# Editing an antibody Fv against a bacterial DUF5615 protein

The target is a bacterial DUF5615 domain-containing protein: MKVYLDEDLSPVLAGLLRNHGIDATTAQDVGNVQLEDRAQLAYAAREGRAIVTANVIDFIALAHGAIATNTEHAGIVLVPSSFRGDEFHAIADAIFQALKPYRGGLHGLVLYLRRE

The starting Fv, numbered sequentially along each chain: VH: EVQLQESGPSLVKPSQTLSLTCSVTGDSLTDDLWSWIRKFPGNKLEYMGYIDNGGKTAYHPSLKSRISITRDTSKNQYYLQLNSVTTEDTATYYCASDFKFVWGAGTTVTVSS VL: DIVLTQSPATLSVTPGDSVSLSCRASQSISKYLHWYQQKSHESPRLLIKYADELESGIPSRFSGSGSGTDFTLSINSVETEDFGMYFCQQSLRGPSTFGGGTKLEIK

The predicted pose of the binder on its target:
């Protein structure tokens, strides 16, 4: 399982995800904090990583655009606004549970996180 | 494997600034919330605040006006500064790694004239 | 702020008794509650993490249960080494908070 955390998520989450055995990188780790959303998705896709983002509206639009242009990505995990940004454990657990059925990767799926 | 050790003065006068150091060994100051917690003489615990691996802080609301938590990643240390102390700040002070559930041994600070 | 209320404040028991300690949260904290034991002059010792996960090296007579707002630490057949303070801590939201503690003492 490989993920890429968008710049709008705390990089602290990567540590918690790694404790679950998830290969996590962040926009902060790779110097991508200035990239626009389309470029963030493209970077994650090139790395074979599902992107995790709290920017739900923009990434839903990007997902629709990818279908329309037959452009592949490695998956999108949406963190809804019902999660507070400081709920680090709850967000990391929700990501782990969402990815658990997809050990081989998301393969272009779009998942919407739910609280346990 | 990660170990935390508090250091600093054991006696501070009222109105002065309390300054403590947490030295971290066995891990770098990353991938965690690096916190300060204190225990008052009545056996009550208070979570004072944390600094995260990005340098962002969060503080107990009652302390926000006089607390500062900082770090020096080159020394693998983080620090507590508590301004304008009173006798009510007499406590045992602990540093801790929140995600690993590891605590330092604690250091007792008495605020007295 | 998430307030944790522990009850009873003091619990007096004879070794061999089984006991339950309560921690109630002012709002749902899901499973993000941890239990600590603290004896005099020691750092707090983690017993249970995430409501019901027994920490490695902790005797199996300790167990935790609950989710949401109501949590219980159970000690099956209290031993003399178990006397001391017990605290719950929430980690759902930063900064974290602690309960007021329960003192477990010999009758």
């Amino acid at each position: 399982m490989k993920v890429y955390l968008d710049e709008d998520l705390s990089p602290v989450l990567a540590g918690l995800l790694r404790n679950h055995g998830i290969d996590a990188t962040t926009a902060q780790d790779v110097g991508n904090v200035q990239l626009e959303d389309r470029a963030q998705l493209a970077y994650a896709a090139r790395e074979g990583r599902a992107i995790v983002t709290a920017n739900v509206i923009d990434f839903i639009a990007l997902a629709h655009g990818a279908i329309a242009t037959n452009t592949e990505h490695a998956g999108i995990v949406l963190v809804p606004s019902s999660f507070r940004g400081d709920e680090f454990h709850a967000i990391a657990d929700a990501i782990f549970q969402a990815l658990k059925p997809y050990r081989g990767g998301l393969h272009g799926l779009v998942l919407y996180l739910r609280r346990e | 494997e990660v170990q935390l050790q508090e250091s600093g003065p054991s006696l501070v006068k009222p109105s002065q600034t309390l300054s403590l150091t947490c030295s971290v060994t066995g891990d770098s100051l990353t991938d965690d919330l690096w916190s300060w917690i204190r225990k008052f003489p009545g056996n009550k615990l208070e979570y004072m605040g944390y600094i995260d691996n990005g340098g962002k802080t969060a503080y107990h609301p009652s302390l926000k006006s006089r607390i500062s938590i900082t770090r020096d990643t080159s020394k693998n240390q983080y620090y507590l500064q508590l301004n304008s102390v009173t006798t009510e700040d007499t406590a045992t002070y602990y540093c801790a790694s929140d995600f690993k559930f590891v605590w330092g041994a604690g250091t007792t600070v008495t605020v007295s004239s | 702020d998430i307030v944790l209320t522990q009850s009873p404040a003091t619990l007096s028991v004879t070794p061999g008794d089984s006991v339950s300690l309560s921690c109630r949260a002012s709002q749902s904290i899901s499973k993000y509650l941890h239990w600590y034991q603290q004896k005099s002059h020691e750092s707090p010792r983690l017993l249970i993490k995430y409501a019901d996960e027994l920490e490695s090296g902790i005797p199996s007579r300790f167990s935790g249960s609950g989710s949401g707002t109501d949590f219980t630490l159970s000690i099956n057949s209290v031993e003399t080494e178990d006397f001391g303070m017990y605290f719950c801590q929430q980690s759902l939201r930063g900064p974290s908070t602690f309960g007021g503690g329960t003192k477990l003492e010999i009758k």

All structures and outcomes described here are computed, and none has been measured.

## Round 1: VH 52

With glutamate in place of VH Asp52, the design ranks higher and becomes the running best. In CDR-H2, aspartate rests against target Val12, whereas glutamate hydrogen-bonds to target Ser10, probably thanks to its longer reach. VL Lys31 also gains a salt bridge to target Glu116.

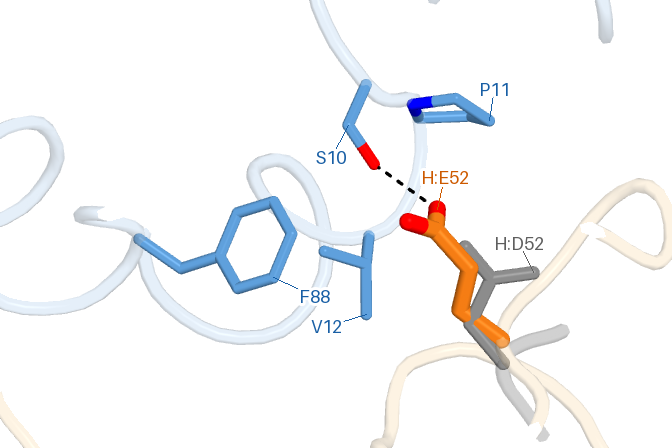
Glutamate (orange) in place of VH Asp52 (gray), with target Ser10, Pro11, Val12 and Phe88 in blue. Throughout, dashed lines are the polar contacts of just the one model drawn; the description keeps to bonds found in a majority of the models.

## Round 2: VH 99

Tryptophan in place of VH Phe99 ranks far lower. At this CDR-H3 position, both rings touch target Val12, Leu16, Phe88 and His89, a largely hydrophobic helical surface. The larger indole may fit awkwardly, but its unchanged partners do not explain the drop.

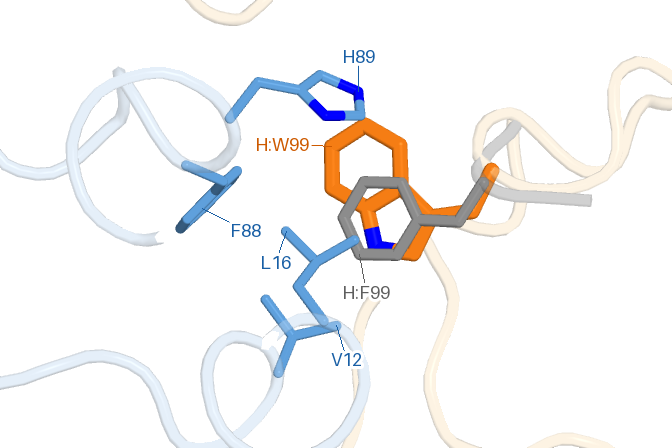
Tryptophan in place of VH Phe99, beside target Val12, Leu16, Phe88 and His89.

## Round 3: VH 99

Valine in place of VH Phe99 ranks about level with the running best and is not kept. It gives up target Val12, Phe88 and His89, sits against Gly15 and Leu16, and makes a backbone hydrogen bond to Asn19. The new contacts plausibly offset the lost ring.

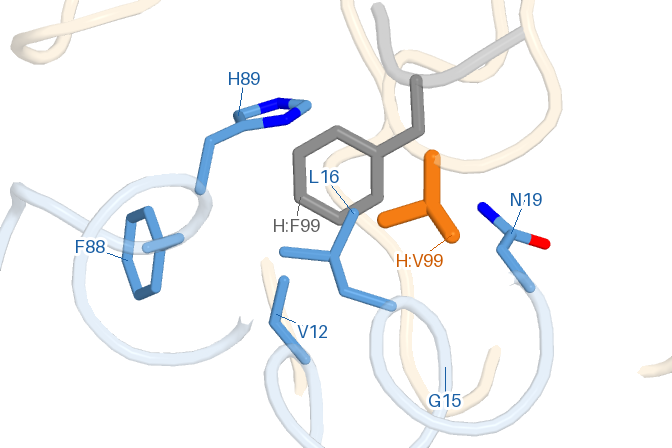
Valine in place of VH Phe99, near target Gly15, Leu16 and Asn19.

## Round 4: VH 99 and VL 92

Histidines in place of VH Phe99 and VL Leu92 rank far lower. These edits put polar rings where hydrophobic side chains meet the target's Leu16 patch and Glu87, respectively. No reliable pose emerges, so the new contacts are unknown.

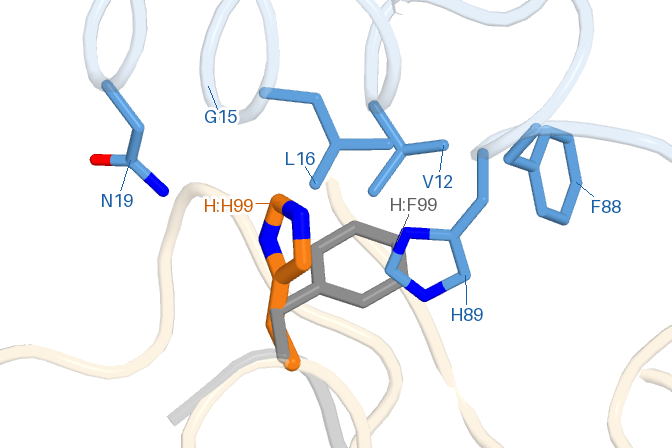
Histidine in place of VH Phe99, overlaid on the earlier pose near target Leu16, Phe88 and His89.

## Round 5: VH 99, VL 50 and VL 94

Glutamate in place of VH Phe99, threonine in place of VL Tyr50 and arginine in place of VL Gly94 together rank far lower. Glutamate keeps target Leu16 and hydrogen-bonds to His89, but leaves Val12 and Phe88. Threonine loses tyrosine's contact with target His89, arginine engages target Asp86, and VH Glu52 releases target Ser10. Lost aromatic packing and a charge on a hydrophobic surface may outweigh the gains.

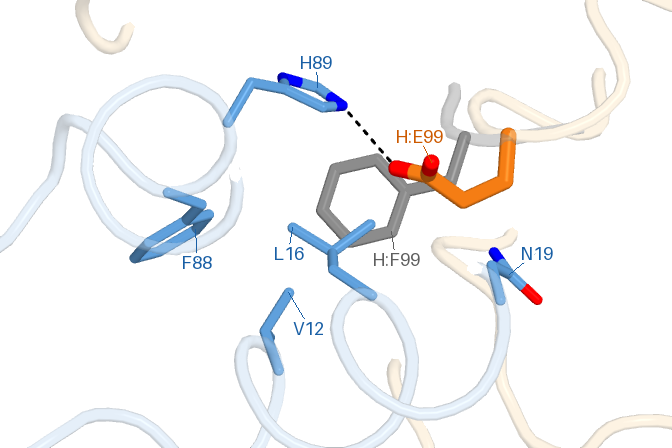
Glutamate in place of VH Phe99, near target Val12, Leu16, Phe88 and His89.

## Round 6: VH 32, VL 32 and VL 91

This round puts tyrosine in place of VH Asp32, histidine in place of VL Tyr32 and glutamine in place of VL Ser91. The variant ranks far lower and cannot be placed confidently. Of the original residues, only VL Tyr32 makes substantial contact, covering target His89 and Ala90 and hydrogen-bonding to Asp93. Its loss is a plausible but unproven cause.

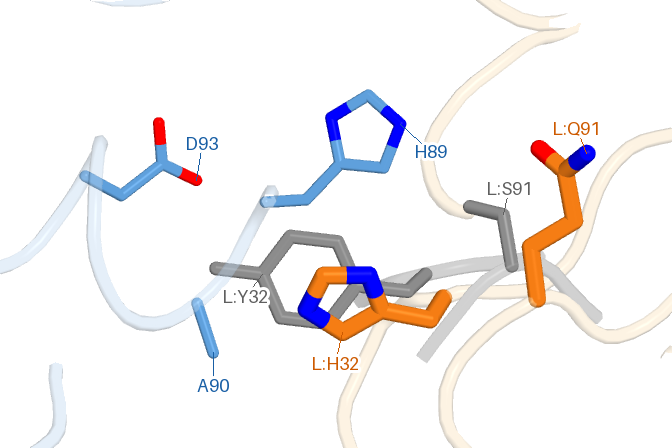
Histidine in place of VL Tyr32 and glutamine in place of VL Ser91, overlaid on the earlier pose near target His89, Ala90 and Asp93.

## Round 7: VL 92

Lysine in place of VL Leu92 leaves the ranking essentially unchanged and is set aside. Where leucine leans on target Glu87, lysine forms a salt bridge, though close to the like charge of target Arg115. Its CDR-L3 neighbour, VL Arg93, loses its own bridge to Glu87, suggesting an even exchange.

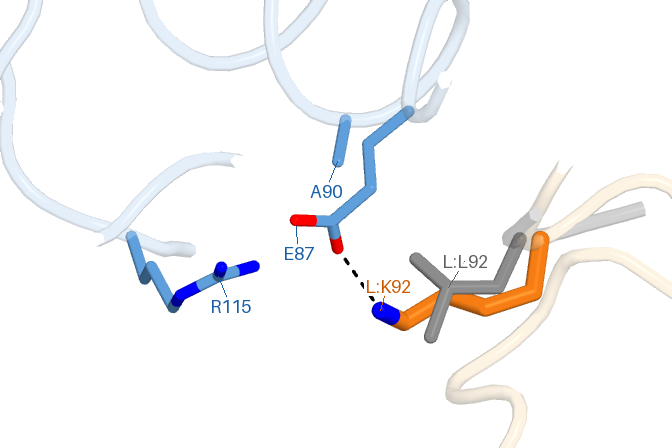
Lysine in place of VL Leu92, with target Glu87, Ala90 and Arg115.

## Round 8: VL 93

With glycine in place of VL Arg93, the design ranks far lower. Despite nearby positive charges, arginine lies against target Arg84 and pairs with Glu87. Glycine only grazes this loop, and VL Leu92 also loses Glu87. Relieving charge repulsion apparently cannot repay the missing side chain.

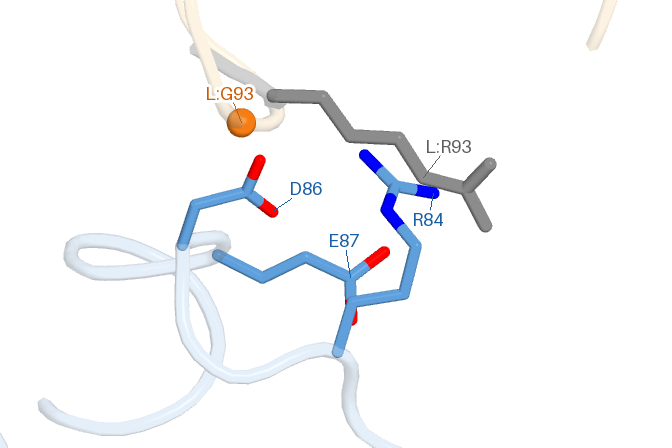
Glycine in place of VL Arg93, with target Arg84, Asp86 and Glu87.

## Round 9: VH 31, VH 99 and VL 93

Combining isoleucine in place of VH Asp31, methionine in place of VH Phe99 and tryptophan in place of VL Arg93 ranks far lower. The pose moves: isoleucine meets target Pro11 and Val12, methionine meets Gly15 and Leu16, and tryptophan meets Ala90 and Arg115. Salt bridges to target Arg18, Glu87, Asp93 and Glu116 disappear, and nonpolar contact seems a poor substitute.

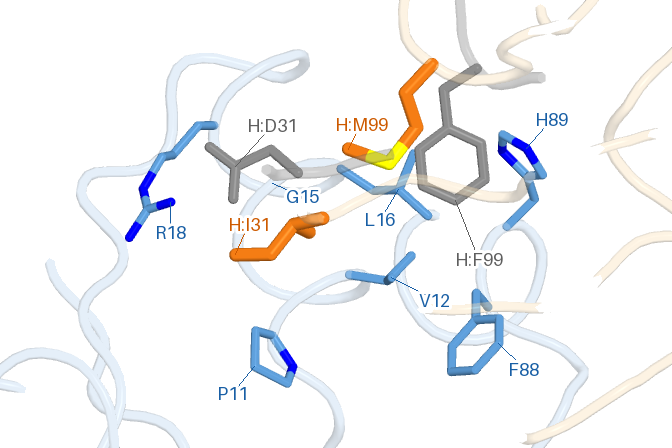
Methionine in place of VH Phe99 and isoleucine in place of VH Asp31, near target Pro11, Val12, Leu16 and Arg18.

## Round 10: VH 99

Histidine in place of VH Phe99, now alone, ranks far lower, again without a dependable pose. This edit could therefore account for round 4. Imidazole is probably too polar for the surface around target Val12, Leu16 and Phe88.

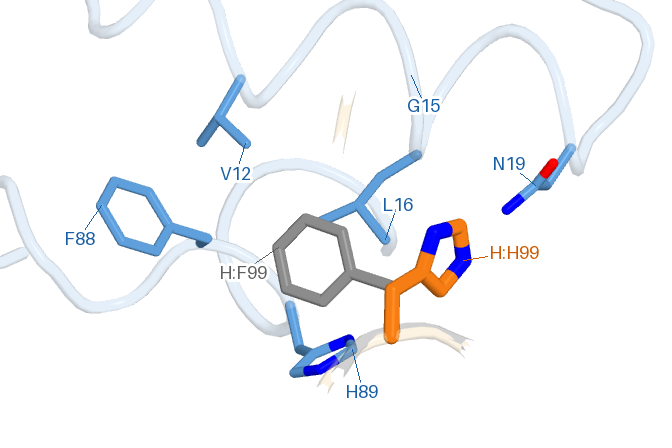
Histidine in place of VH Phe99, overlaid on the earlier pose near target Val12, Leu16 and Phe88.

## Round 11: VH 29, VH 99 and VL 92

Phenylalanine in place of VH Leu29, valine in place of VH Phe99 and lysine in place of VL Leu92 together rank higher, and all are carried forward. Valine again trades the ring's contacts for target Gly15, Leu16 and Asn19, lysine pairs with target Glu87, and VH Tyr50 gains target Phe88.

Neither residue at VH 29 touches the target steadily. Since the other edits are individually neutral, phenylalanine may help by shaping CDR-H1, or the edits may cooperate.

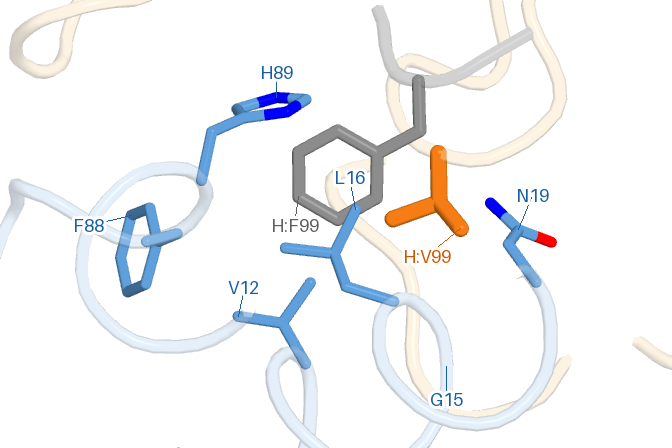
Valine in place of VH Phe99, near target Gly15, Leu16, Asn19 and Phe88.

## Round 12: VL 50

Arginine in place of VL Tyr50 ranks lower than the running best. The CDR-L2 tyrosine both lies against target His89 and hydrogen-bonds to it, while arginine merely brushes target Asp93. This site appears to prefer the ring to a flexible cation.

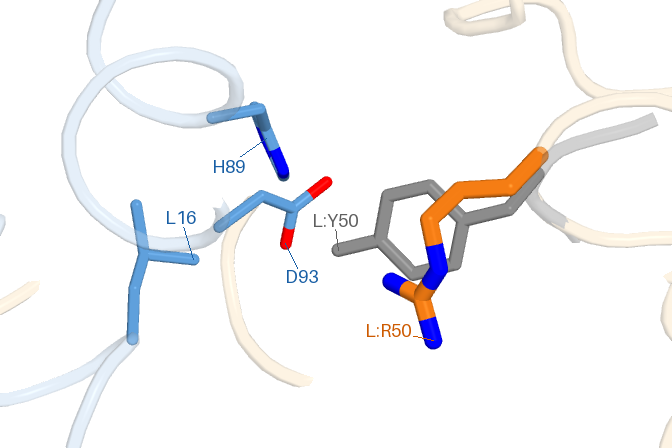
Arginine in place of VL Tyr50, with target Leu16, His89 and Asp93.

## Round 13: VH 33 and VH 99

With phenylalanine in place of VH Leu33 and methionine in place of VH Val99, the design ranks far lower and its pose is uncertain. Leucine contacts target Val12 and Phe88, and valine contacts Gly15 and Leu16 nearby. Enlarging both may crowd this surface.

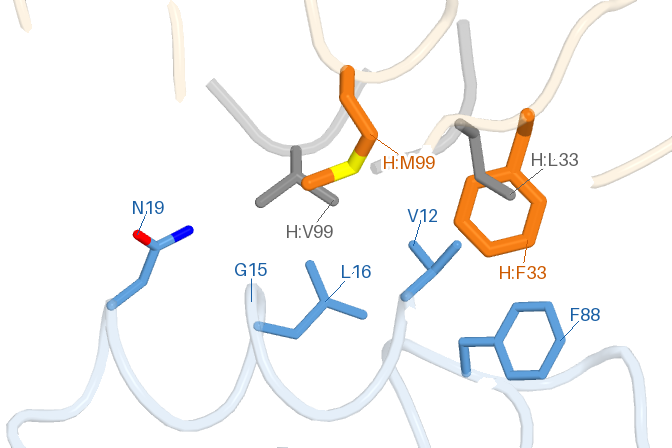
Methionine in place of VH Val99 and phenylalanine in place of VH Leu33, near target Val12, Leu16 and Phe88.

## Round 14: VL 52 and VL 96

Threonine in place of VL Asp52 and tyrosine in place of VL Ser96 rank higher, giving a new running best. Neither original residue touches the target steadily, nor does threonine, and tyrosine only skims target Phe88 and His89. However, VH Asp98 now meets His89 and hydrogen-bonds to it. The benefit may be indirect and cannot be assigned to either edit.

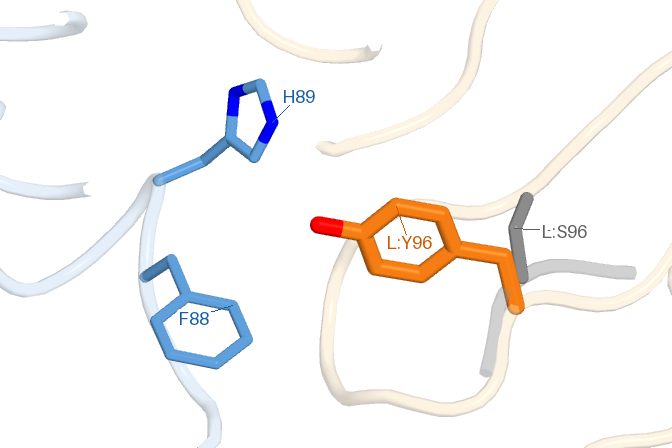
Tyrosine in place of VL Ser96, with target Phe88 and His89.

## Round 15: VH 52, VH 99 and VL 95

Aspartate in place of VH Glu52, phenylalanine in place of VH Val99 and leucine in place of VL Pro95 rank far lower. Aspartate exchanges the bond to target Ser10 for contact with Val12. Phenylalanine regains target Val12 and Phe88, but VH Tyr50 loses Phe88 and VH Asp98 loses His89. VL 95 makes no steady contact either way, although removing proline could loosen CDR-L3.

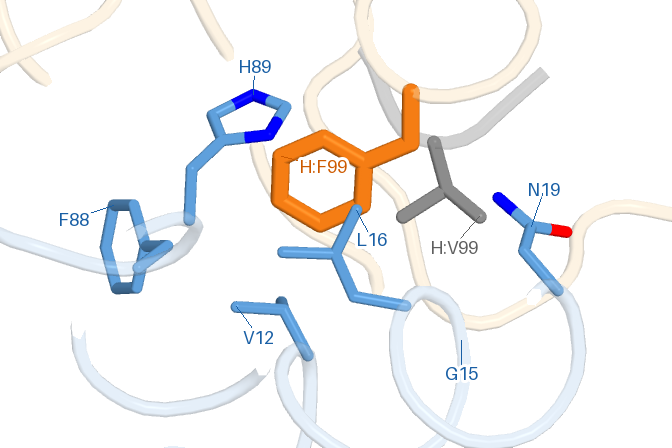
Phenylalanine in place of VH Val99, near target Val12, Leu16, Asn19 and Phe88.

## Round 16: VL 30, VL 32 and VL 96

Aspartate in place of VL Ser30, with phenylalanines in place of VL Tyr32 and Tyr96, ranks about the same, so the running best stands. VL Phe32 loses the hydrogen bond to target Asp93 but rests against it, His89 and Ala90. VL 30 still lacks steady contact, and VL 96 remains marginal. Both hydroxyls seem dispensable in this combination.

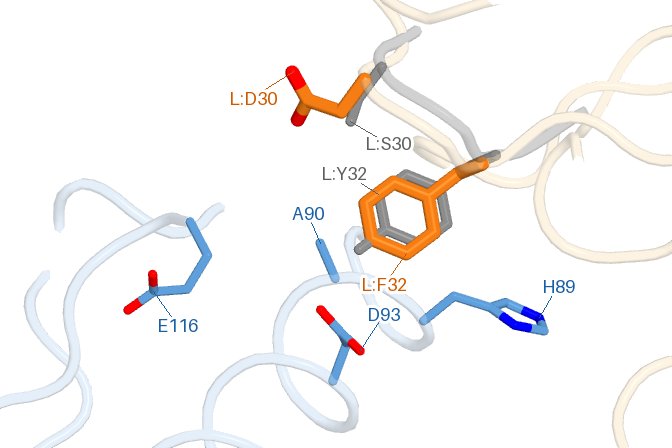
Phenylalanine in place of VL Tyr32 and aspartate in place of VL Ser30, with target His89, Ala90, Asp93 and Glu116.

## Round 17: VH 50, VH 98 and VL 93

A variant with phenylalanine in place of VH Tyr50, asparagine in place of VH Asp98 and tyrosine in place of VL Arg93 ranks far lower. The original residues contact target Phe88, His89 and Arg84, respectively. Without a trustworthy pose, the cause remains unresolved.

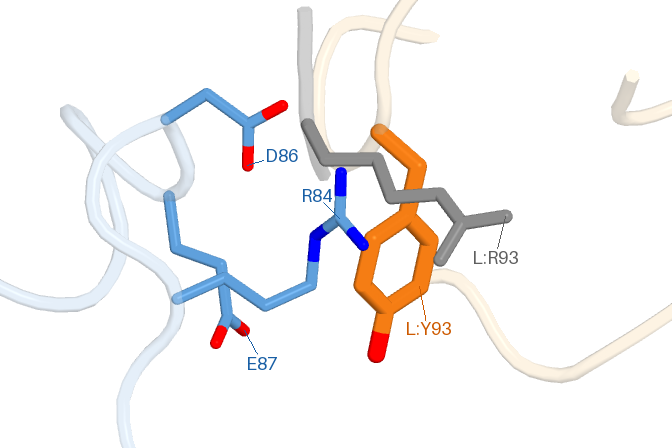
Tyrosine in place of VL Arg93, overlaid on the earlier pose near target Arg84, Asp86 and Glu87.

## The final design

The overall best comes from round 14. It carries VH Phe29, Glu52 and Val99 with VL Thr52, Lys92 and Tyr96, ranks far higher than the start, and has a confidently predicted interface.

Its sequence: VH: EVQLQESGPSLVKPSQTLSLTCSVTGDSFTDDLWSWIRKFPGNKLEYMGYIENGGKTAYHPSLKSRISITRDTSKNQYYLQLNSVTTEDTATYYCASDVKFVWGAGTTVTVSS VL: DIVLTQSPATLSVTPGDSVSLSCRASQSISKYLHWYQQKSHESPRLLIKYATELESGIPSRFSGSGSGTDFTLSINSVETEDFGMYFCQQSKRGPYTFGGGTKLEIK

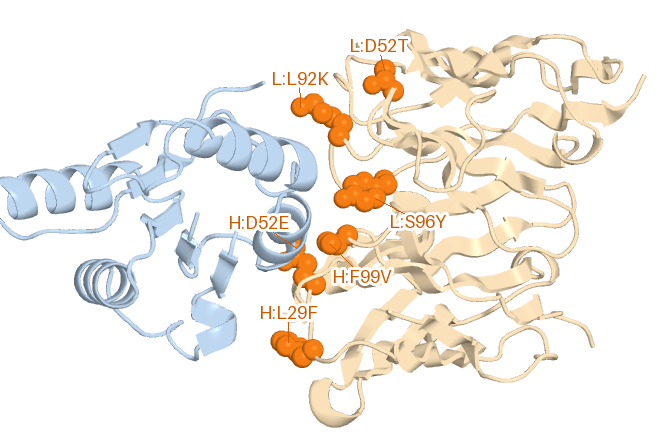
The final complex, with the target pale blue, the binder pale orange and side chains that differ from the start as orange spheres.

## What this target wants

The predictions favor nonpolar side chains on the target's helical patch: VH Leu33 on Val12 and Phe88, supported by the ring of VH Tyr50, and VH Val99 on Gly15 and Leu16. Valine and phenylalanine rank alike at VH 99 when exchanged alone.

Target His89 is best surrounded by VH Asp98, VL Ser91 and aromatic rings, with tyrosine at VL 50 and tyrosine or phenylalanine at VL 32. Around this core, the favored designs supply polar partners: VH Glu52 for target Ser10, VH Asp31 for Arg18, VL Lys31 for Asp93, and a cation at VL 92 or 93 for Glu87. VH Phe29, VL Thr52 and VL Tyr96 are supported only as parts of combinations.

The predictions disfavor tryptophan or histidine at VH 99, arginine at VL 50 and glycine at VL 93. Combined edits also caution, less directly, against a charge at VH 99, enlarging VH 33 and 99 together, and trading salt bridges for hydrophobic bulk.